Client: The target is a universal stress family protein from Acidithiobacillus: MFNQILLAADGSDASAAAVATAIGLAREQRAQLLVVHVVDVYAMYFATPESIDFLVAAGEGILKAVQDQALQSGVVAHTKLLQSDVGGRHISELIIDESNAWPADLVIIGSHGRRGLNHFLIGSVAEGVCQRARTPVLLSR

The starting binder is: SIVKIIAIIVKPDGSTQIEEVEVPTGYKNTILVEPLKDDYKLLVYIDKDGNLVVKVVDKDNKEVKAKIKIRRLN

Predicted starting complex, target first:
């Protein structure tokens, strides 16, 4: 059913549940797994090359940890670091652009937050992904 | 597990819109959000009692009237 699963990861506890779900589903479906992380330099008032390098290194660490976890379950995960720009695209737009370009047939993302989705509180990034997605989105809590 | 869901959506003008999707189920602590035509969305999740819940919401995430039919594909 699913062949190309995109997982958005941020290293949080909510993201950890989404990571486990994505790896399990990718193994079950024998799907390709692409893990993305967004470095949000747009949130910085004053960005230096050193502060950007630090965020990039942290993001690469998150992706490597997920890739290693996937491999322990027999899943080869591809990774891609996405970086926001000063032009102001939202994190959810970057995730959706990647899901359309790869392409994904499922997007998985963690969903803790204070925005409503019927009876559920989800994060603003997750809400933005659900509003823009052309694929099913699996919200993991 | 993968199920086929047929949603018969009752629009405000009284007409119906039929959507057919195949979705994964059985993942605890998840909510599946499937985009449908005309900015409707299908929500699929397991409630606290273990029941499979399927709803249709509009672009503002407000529940709309729909008849739901569920069929296992295996």
């Amino acid at each position: 059913m699913f062949n190309q699963i995109l997982l958005a990861a941020d290293g949080s506890d909510a993201s950890a549940a989404a990571v486990a779900t994505a790896i399990g589903l990718a193994r079950e479906q024998r799907a390709q797994l692409l893990v993305v992380h967004v470095v949000d330099v747009y949130a910085m008032y004053f960005a230096t090359p050193e502060s950007i390098d630090f965020l990039v290194a942290a993001g690469e660490g998150i992706l490597k940890a997920v890739q290693d976890q996937a491999l322990q379950s027999g899943v080869v995960a591809h990774t891609k670091l996405l970086q926001s720009d000063v032009g102001g695209r939202h994190i959810s737009e970057l995730i959706i652009d990647e899901s359309n370009a790869w392409p994904a047939d499922l997007v998985i993302i963690g969903s803790h937050g204070r925005r409503g989705l019927n009876h559920f509180l989800i994060g603003s990034v997750a809400e933005g992904v659900c509003q823009r997605a052309r694929t099913p989105v699996l919200l993991s809590r | 597990s993968i199920v086929k869901i047929i949603a018969i959506i009752v629009k405000p003008d009284g007409s119906t819109q039929i959507e057919e999707v195949e979705v994964p189920t059985g993942y605890k602590n998840t909510i599946l959000v499937e985009p449908l035509k005309d900015d409707y969305k299908l929500l699929v999740y397991i409630d606290k009692d273990g029941n499979l819940v399927v709803k249709v919401v509009d672009k503002d995430n407000k529940e709309v009237k729909a008849k739901i039919k569920i069929r296992r594909l295996n």

Consultant: Every complex here is a model, and every binding outcome is a prediction drawn from it, not a measurement.

Client: What happens with binder leucine 43 to glutamate and lysine 59 to leucine?

Consultant: Predicted affinity decreases sharply, and no reliable pose emerges. Leu43 originally rests against the target's Leu117 and Asn118, while Lys59 only grazes its Gln131. A charge beside greasy Leu117 is probably costly, though neither change is isolated.

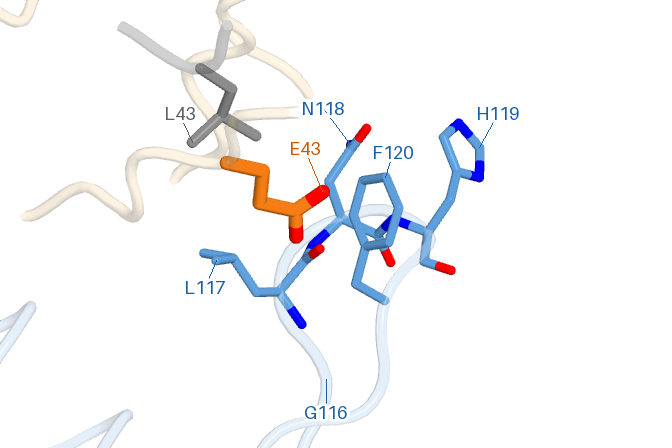
Leucine 43 to glutamate, overlaid on the earlier pose, with the old side chain gray, the new one orange and target residues, including Leu117 and Asn118, blue. The close-ups each come from a single predicted structure, whose polar contacts are dashed; some don't hold up in repeat predictions, and the text doesn't count them.

Client: And glutamate 22 to aspartate?

Consultant: Predicted affinity holds level. Neither acid keeps a lasting contact with the target.

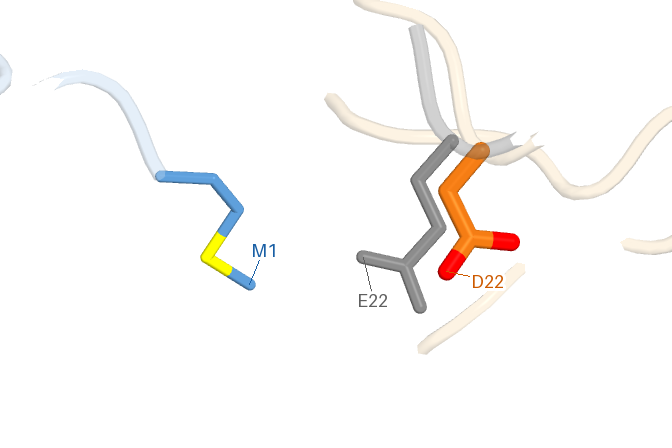
Glutamate 22 to aspartate, with target Met1.

Client: Valine 33 to isoleucine?

Consultant: This candidate underperforms in silico. Both residues touch the target's Cys130 and Leu139 and hydrogen bond through the backbone to its Val137. Isoleucine also reaches target Leu117, but the extra bulk may crowd this pairing of strands.

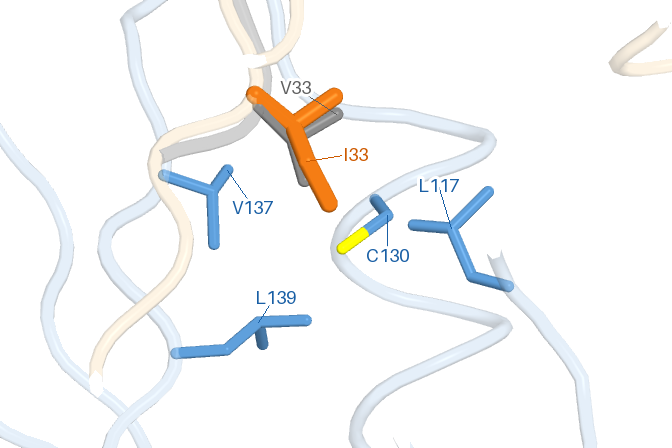
Valine 33 to isoleucine, with target Leu117, Cys130, Val137 and Leu139.

Client: What about proline 24 to aspartate with valine 33 to aspartate?

Consultant: There is a large decrease in predicted affinity, and the binder's placement becomes uncertain. Pro24 normally leans on target Phe2, and Val33 on target Cys130 and Leu139. Both changes put charge against nonpolar surface, so either could be responsible.

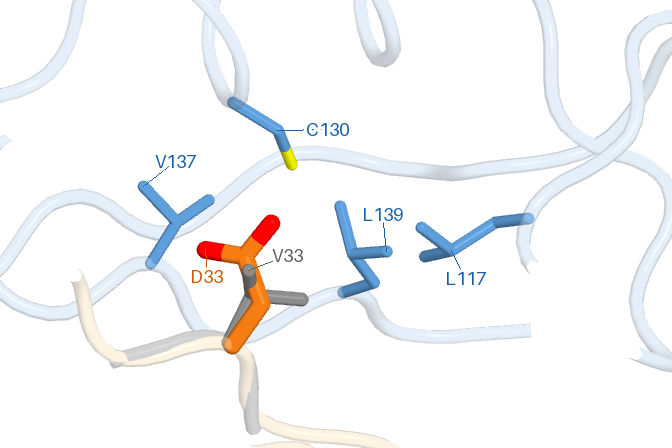
Valine 33 to aspartate, overlaid on the earlier pose, with target Cys130, Val137 and Leu139.

Client: Leucine 32 to isoleucine?

Consultant: It underperforms badly in silico, with no dependable pose. Leu32 lies against target Leu138. Isoleucine is the same size but branches nearer the backbone, which suggests that shape matters here.

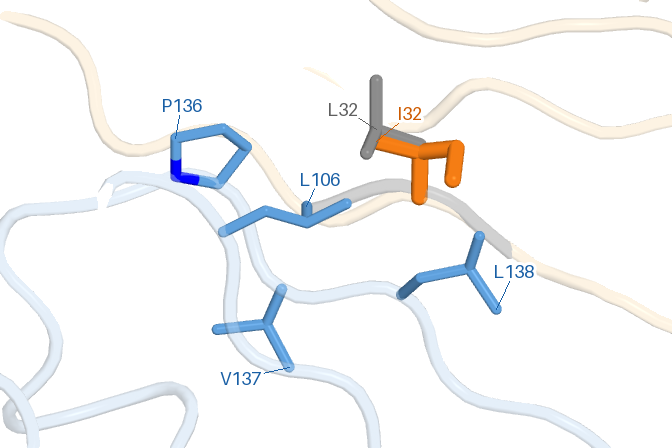
Leucine 32 to isoleucine, with target Leu106, Pro136 and Leu138.

Client: How about lysine 41 to glutamate plus leucine 43 to glutamate?

Consultant: Predicted affinity decreases steeply, and the model cannot settle on a complex. Lys41 only brushes the target's Leu117, Cys130 and Gln131. Both candidates with Glu43 fare poorly, pointing toward the loss of leucine beside target Leu117 without proving it.

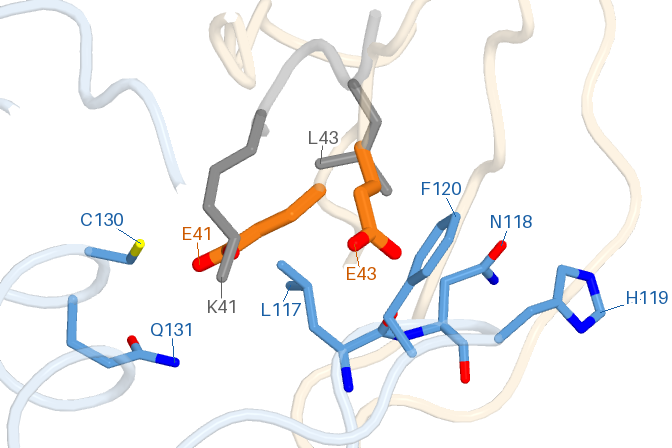
Lysine 41 and leucine 43 to glutamate, overlaid on the earlier pose, with target Leu117, Asn118 and Gln131.

Client: Leucine 32 to phenylalanine?

Consultant: The candidate underperforms by a wide margin in silico, and its pose is unreliable. A ring is hydrophobic too, but apparently cannot replace leucine's fit against target Leu138.

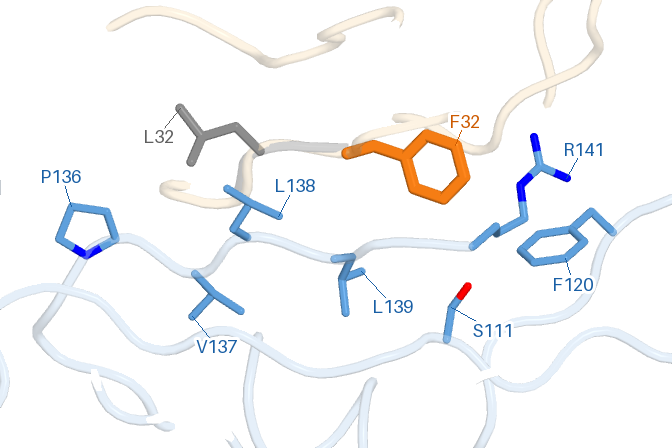
Leucine 32 to phenylalanine, with target Pro136, Val137 and Leu138.

Client: Valine 33 to phenylalanine, together with glutamate 63 to leucine?

Consultant: Predicted affinity decreases. Like isoleucine, Phe33 keeps valine's contacts and adds target Leu117, while position 63 skims target Asn118 before and after. Crowding at 33 would fit, though the other change may contribute.

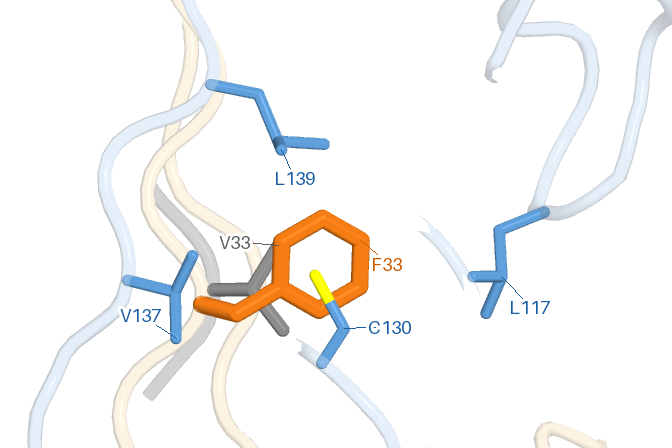
Valine 33 to phenylalanine, with target Leu117, Cys130 and Leu139.

Client: Proline 35 to serine and tyrosine 45 to phenylalanine?

Consultant: The pair underperforms heavily in silico, leaving no trustworthy pose. Pro35 originally nestles against the target's Arg134 and Thr135, and Tyr45 against its Phe120. Losing either proline's rigid ring or tyrosine's hydroxyl could matter.

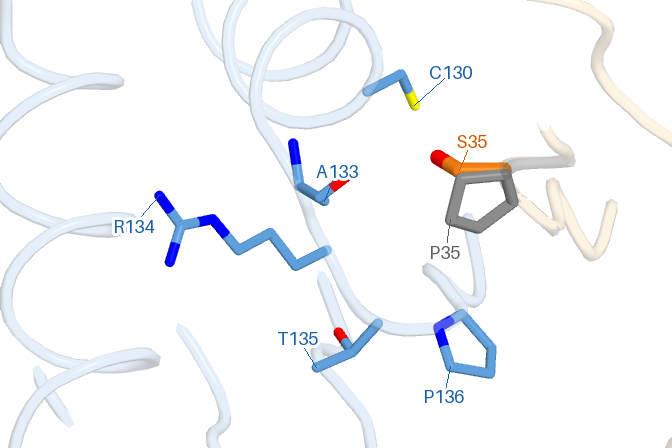
Proline 35 to serine, overlaid on the earlier pose, with target Arg134 and Thr135.

Client: Leucine 32 to tyrosine with proline 35 to alanine?

Consultant: Predicted affinity decreases greatly, with no convincing complex. The changes disturb residues that meet the target's Leu138, Arg134 and Thr135. Replacing Leu32 alone is already damaging, so this says little about Pro35.

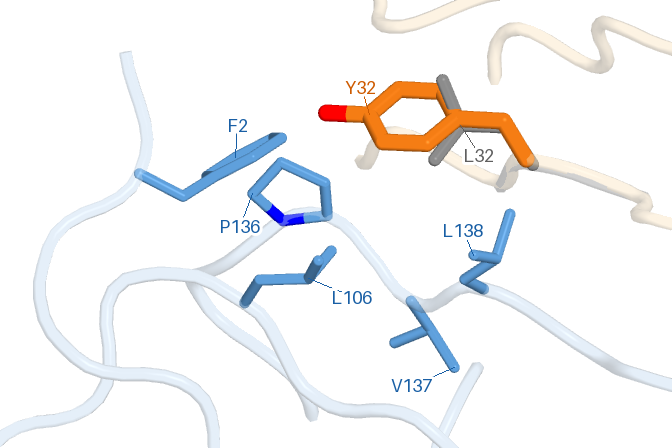
Leucine 32 to tyrosine, overlaid on the earlier pose, with target Leu106, Pro136 and Leu138.

Client: Glutamate 34 to valine?

Consultant: Predicted affinity increases greatly, and this candidate replaces the starting design as the running best. Both side chains touch target Pro136, but valine plausibly suits that nonpolar ring better and favors the strand shape. Binder Tyr45 also gains a hydrogen bond to target Asn118.

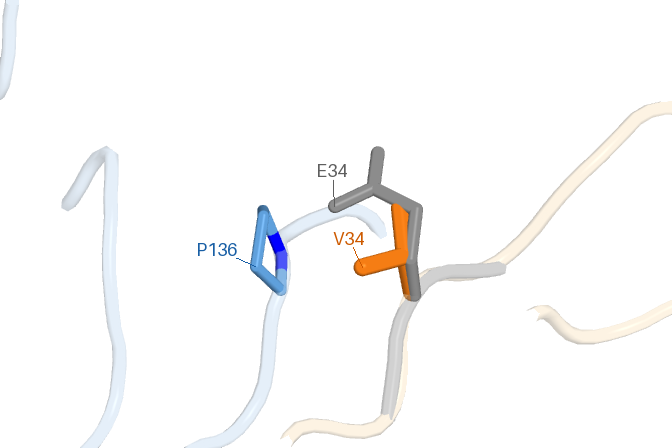
Glutamate 34 to valine, with target Pro136.

Client: Tyrosine 27 to tryptophan and asparagine 61 to aspartate?

Consultant: This outperforms the running best in silico, so both changes carry forward alongside Val34. Tyr27 touches the target's Thr21 and Leu25 and hydrogen bonds to its Glu28. Trp27 keeps only Leu25 of these but reaches Leu138, perhaps covering the hydrophobic patch better. Asp61 stays against target Leu117 and gains a hydrogen bond to Gln131, despite the like charge of target Glu127 nearby.

Elsewhere, binder Pro24 picks up target Met1, and the backbone of binder Lys59 bonds to Gln131. The Val34 contact and Tyr45 hydrogen bond drop out. Neither change can be credited alone.

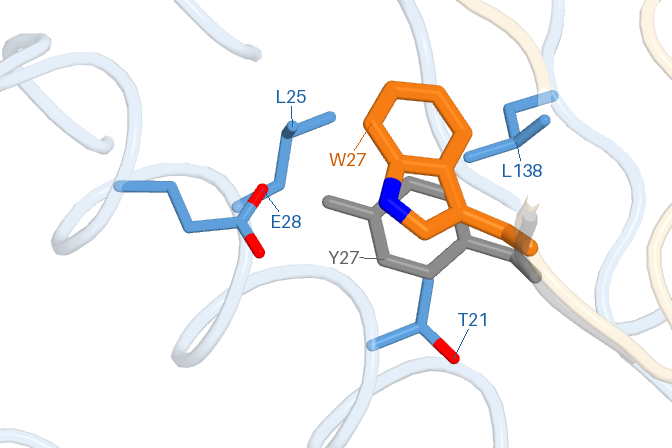
Tyrosine 27 to tryptophan, with target Thr21, Leu25, Glu28 and Leu138.

Client: Proline 24 to phenylalanine plus asparagine 29 to tryptophan?

Consultant: In silico, it underperforms the running best. Phe24 keeps target Phe2 but trades Met1 for Leu25 and Leu138, where it might compete with binder Trp27. Trp29 retains asparagine's backbone hydrogen bonding to target Arg141. The contacts don't identify the cause.

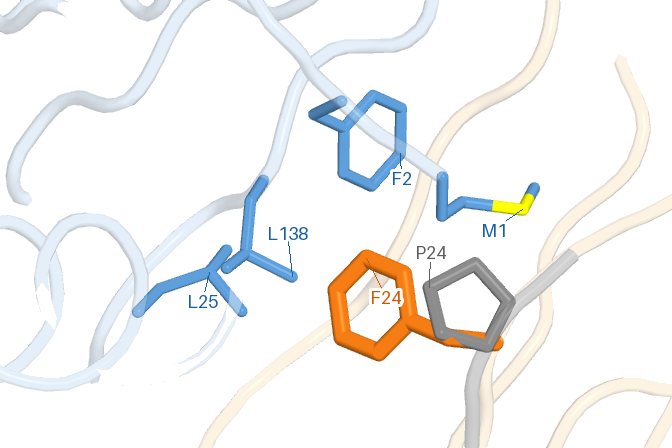
Proline 24 to phenylalanine, with target Met1, Phe2, Leu25 and Leu138.

Client: Glutamate 19 to aspartate?

Consultant: The two designs are about even in silico. Neither residue engages the target consistently.

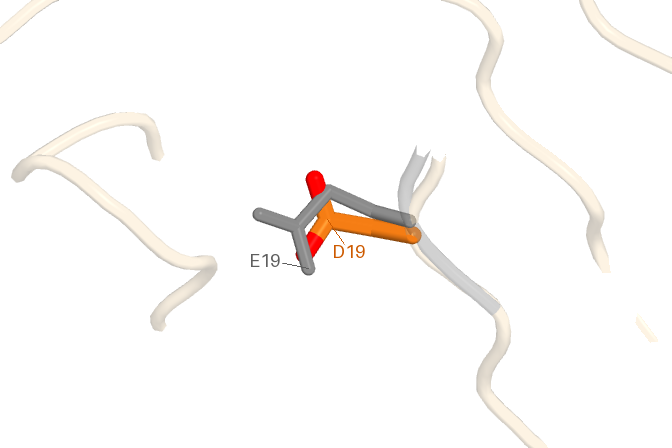
Glutamate 19 to aspartate, with no target residue close enough to draw.

Client: Valine 56 to alanine with valine 57 to isoleucine?

Consultant: Predicted affinity barely moves, so the running best stays. Position 56 has no stable target contact either way, and Ile57 meets target Asn118 as valine does. Target Gln131 gains a contact with binder Lys41 but loses its bond to Lys59.

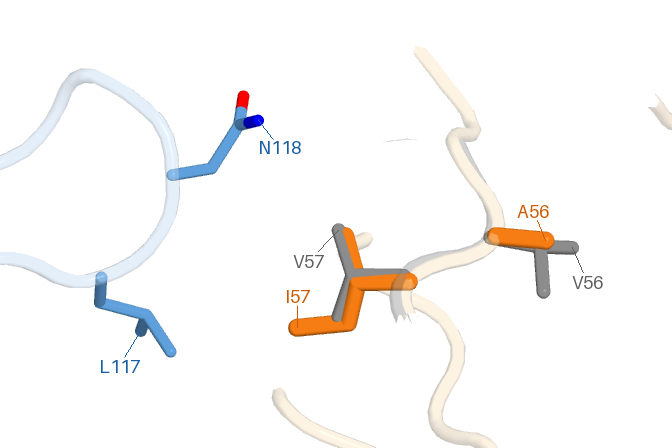
Valine 56 to alanine and valine 57 to isoleucine, with target Leu117 and Asn118.

Client: Valine 56 to alanine with lysine 62 to asparagine?

Consultant: This roughly ties the running best in silico. Neither position holds onto the target, before or after.

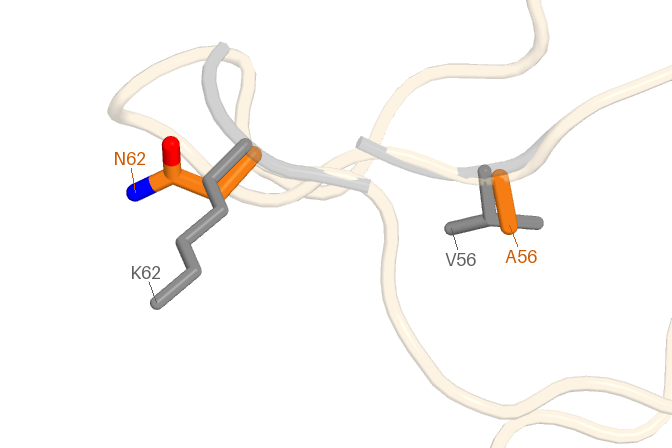
Valine 56 to alanine and lysine 62 to asparagine, with no target residue close enough to draw.

Client: Valine 57 to isoleucine by itself?

Consultant: Predicted affinity is essentially unchanged. Ile57 gives up target Asn118 and only grazes Leu117, while binder Val34 regains target Pro136. Position 57 seems to accept either side chain.

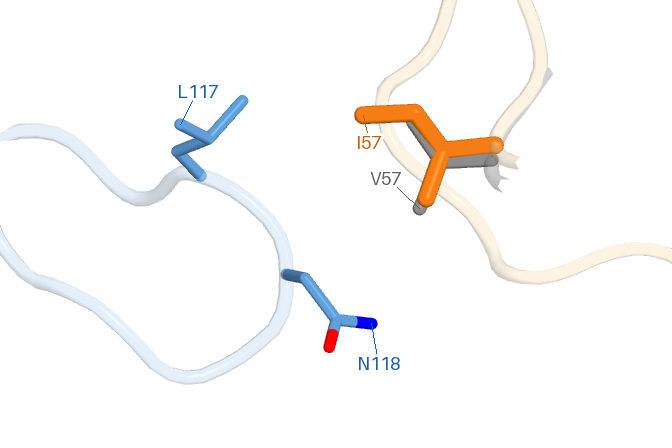
Valine 57 to isoleucine, with target Leu117 and Asn118.

Client: Which design is best overall?

Consultant: The one combining glutamate 34 to valine, tyrosine 27 to tryptophan and asparagine 61 to aspartate. It far outperforms the start in silico, with a confidently modelled interface: SIVKIIAIIVKPDGSTQIEEVEVPTGWKNTILVVPLKDDYKLLVYIDKDGNLVVKVVDKDDKEVKAKIKIRRLN

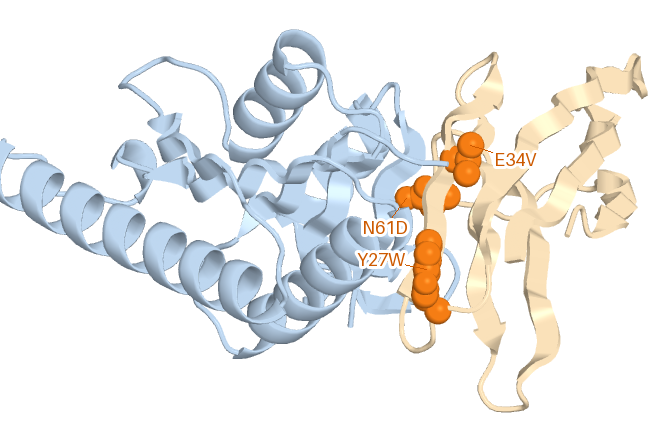
The final complex, with the target pale blue, the binder pale orange and the changed side chains as orange spheres.

Client: What does this target want from a binder?

Consultant: The predictions favor a strand running alongside the target's own, with binder Asn29, Ile31 and Val33 hydrogen bonding through the backbone to target Arg141, Leu139 and Val137. Its side chains should be mostly nonpolar and closely fitted: Ile31 against target Phe120 and Leu139, leucine at 32 against Leu138, compact valine at 33 against Cys130, and valine rather than glutamate at 34.

Around that strand, they favor binder Trp27, over target Leu25 and Leu138, paired with Asp61, beside target Gln131. Binder Pro24, Pro35, Leu43 and Tyr45 are safest retained, though their evidence comes only from paired changes. Binder positions 19, 22, 56, 57 and 62 tolerate the modest changes tried.

They argue against isoleucine or rings at 32, extra bulk at 33 and, less certainly, acids at 24, 33 or 43. Touching more of the target does not by itself increase predicted affinity.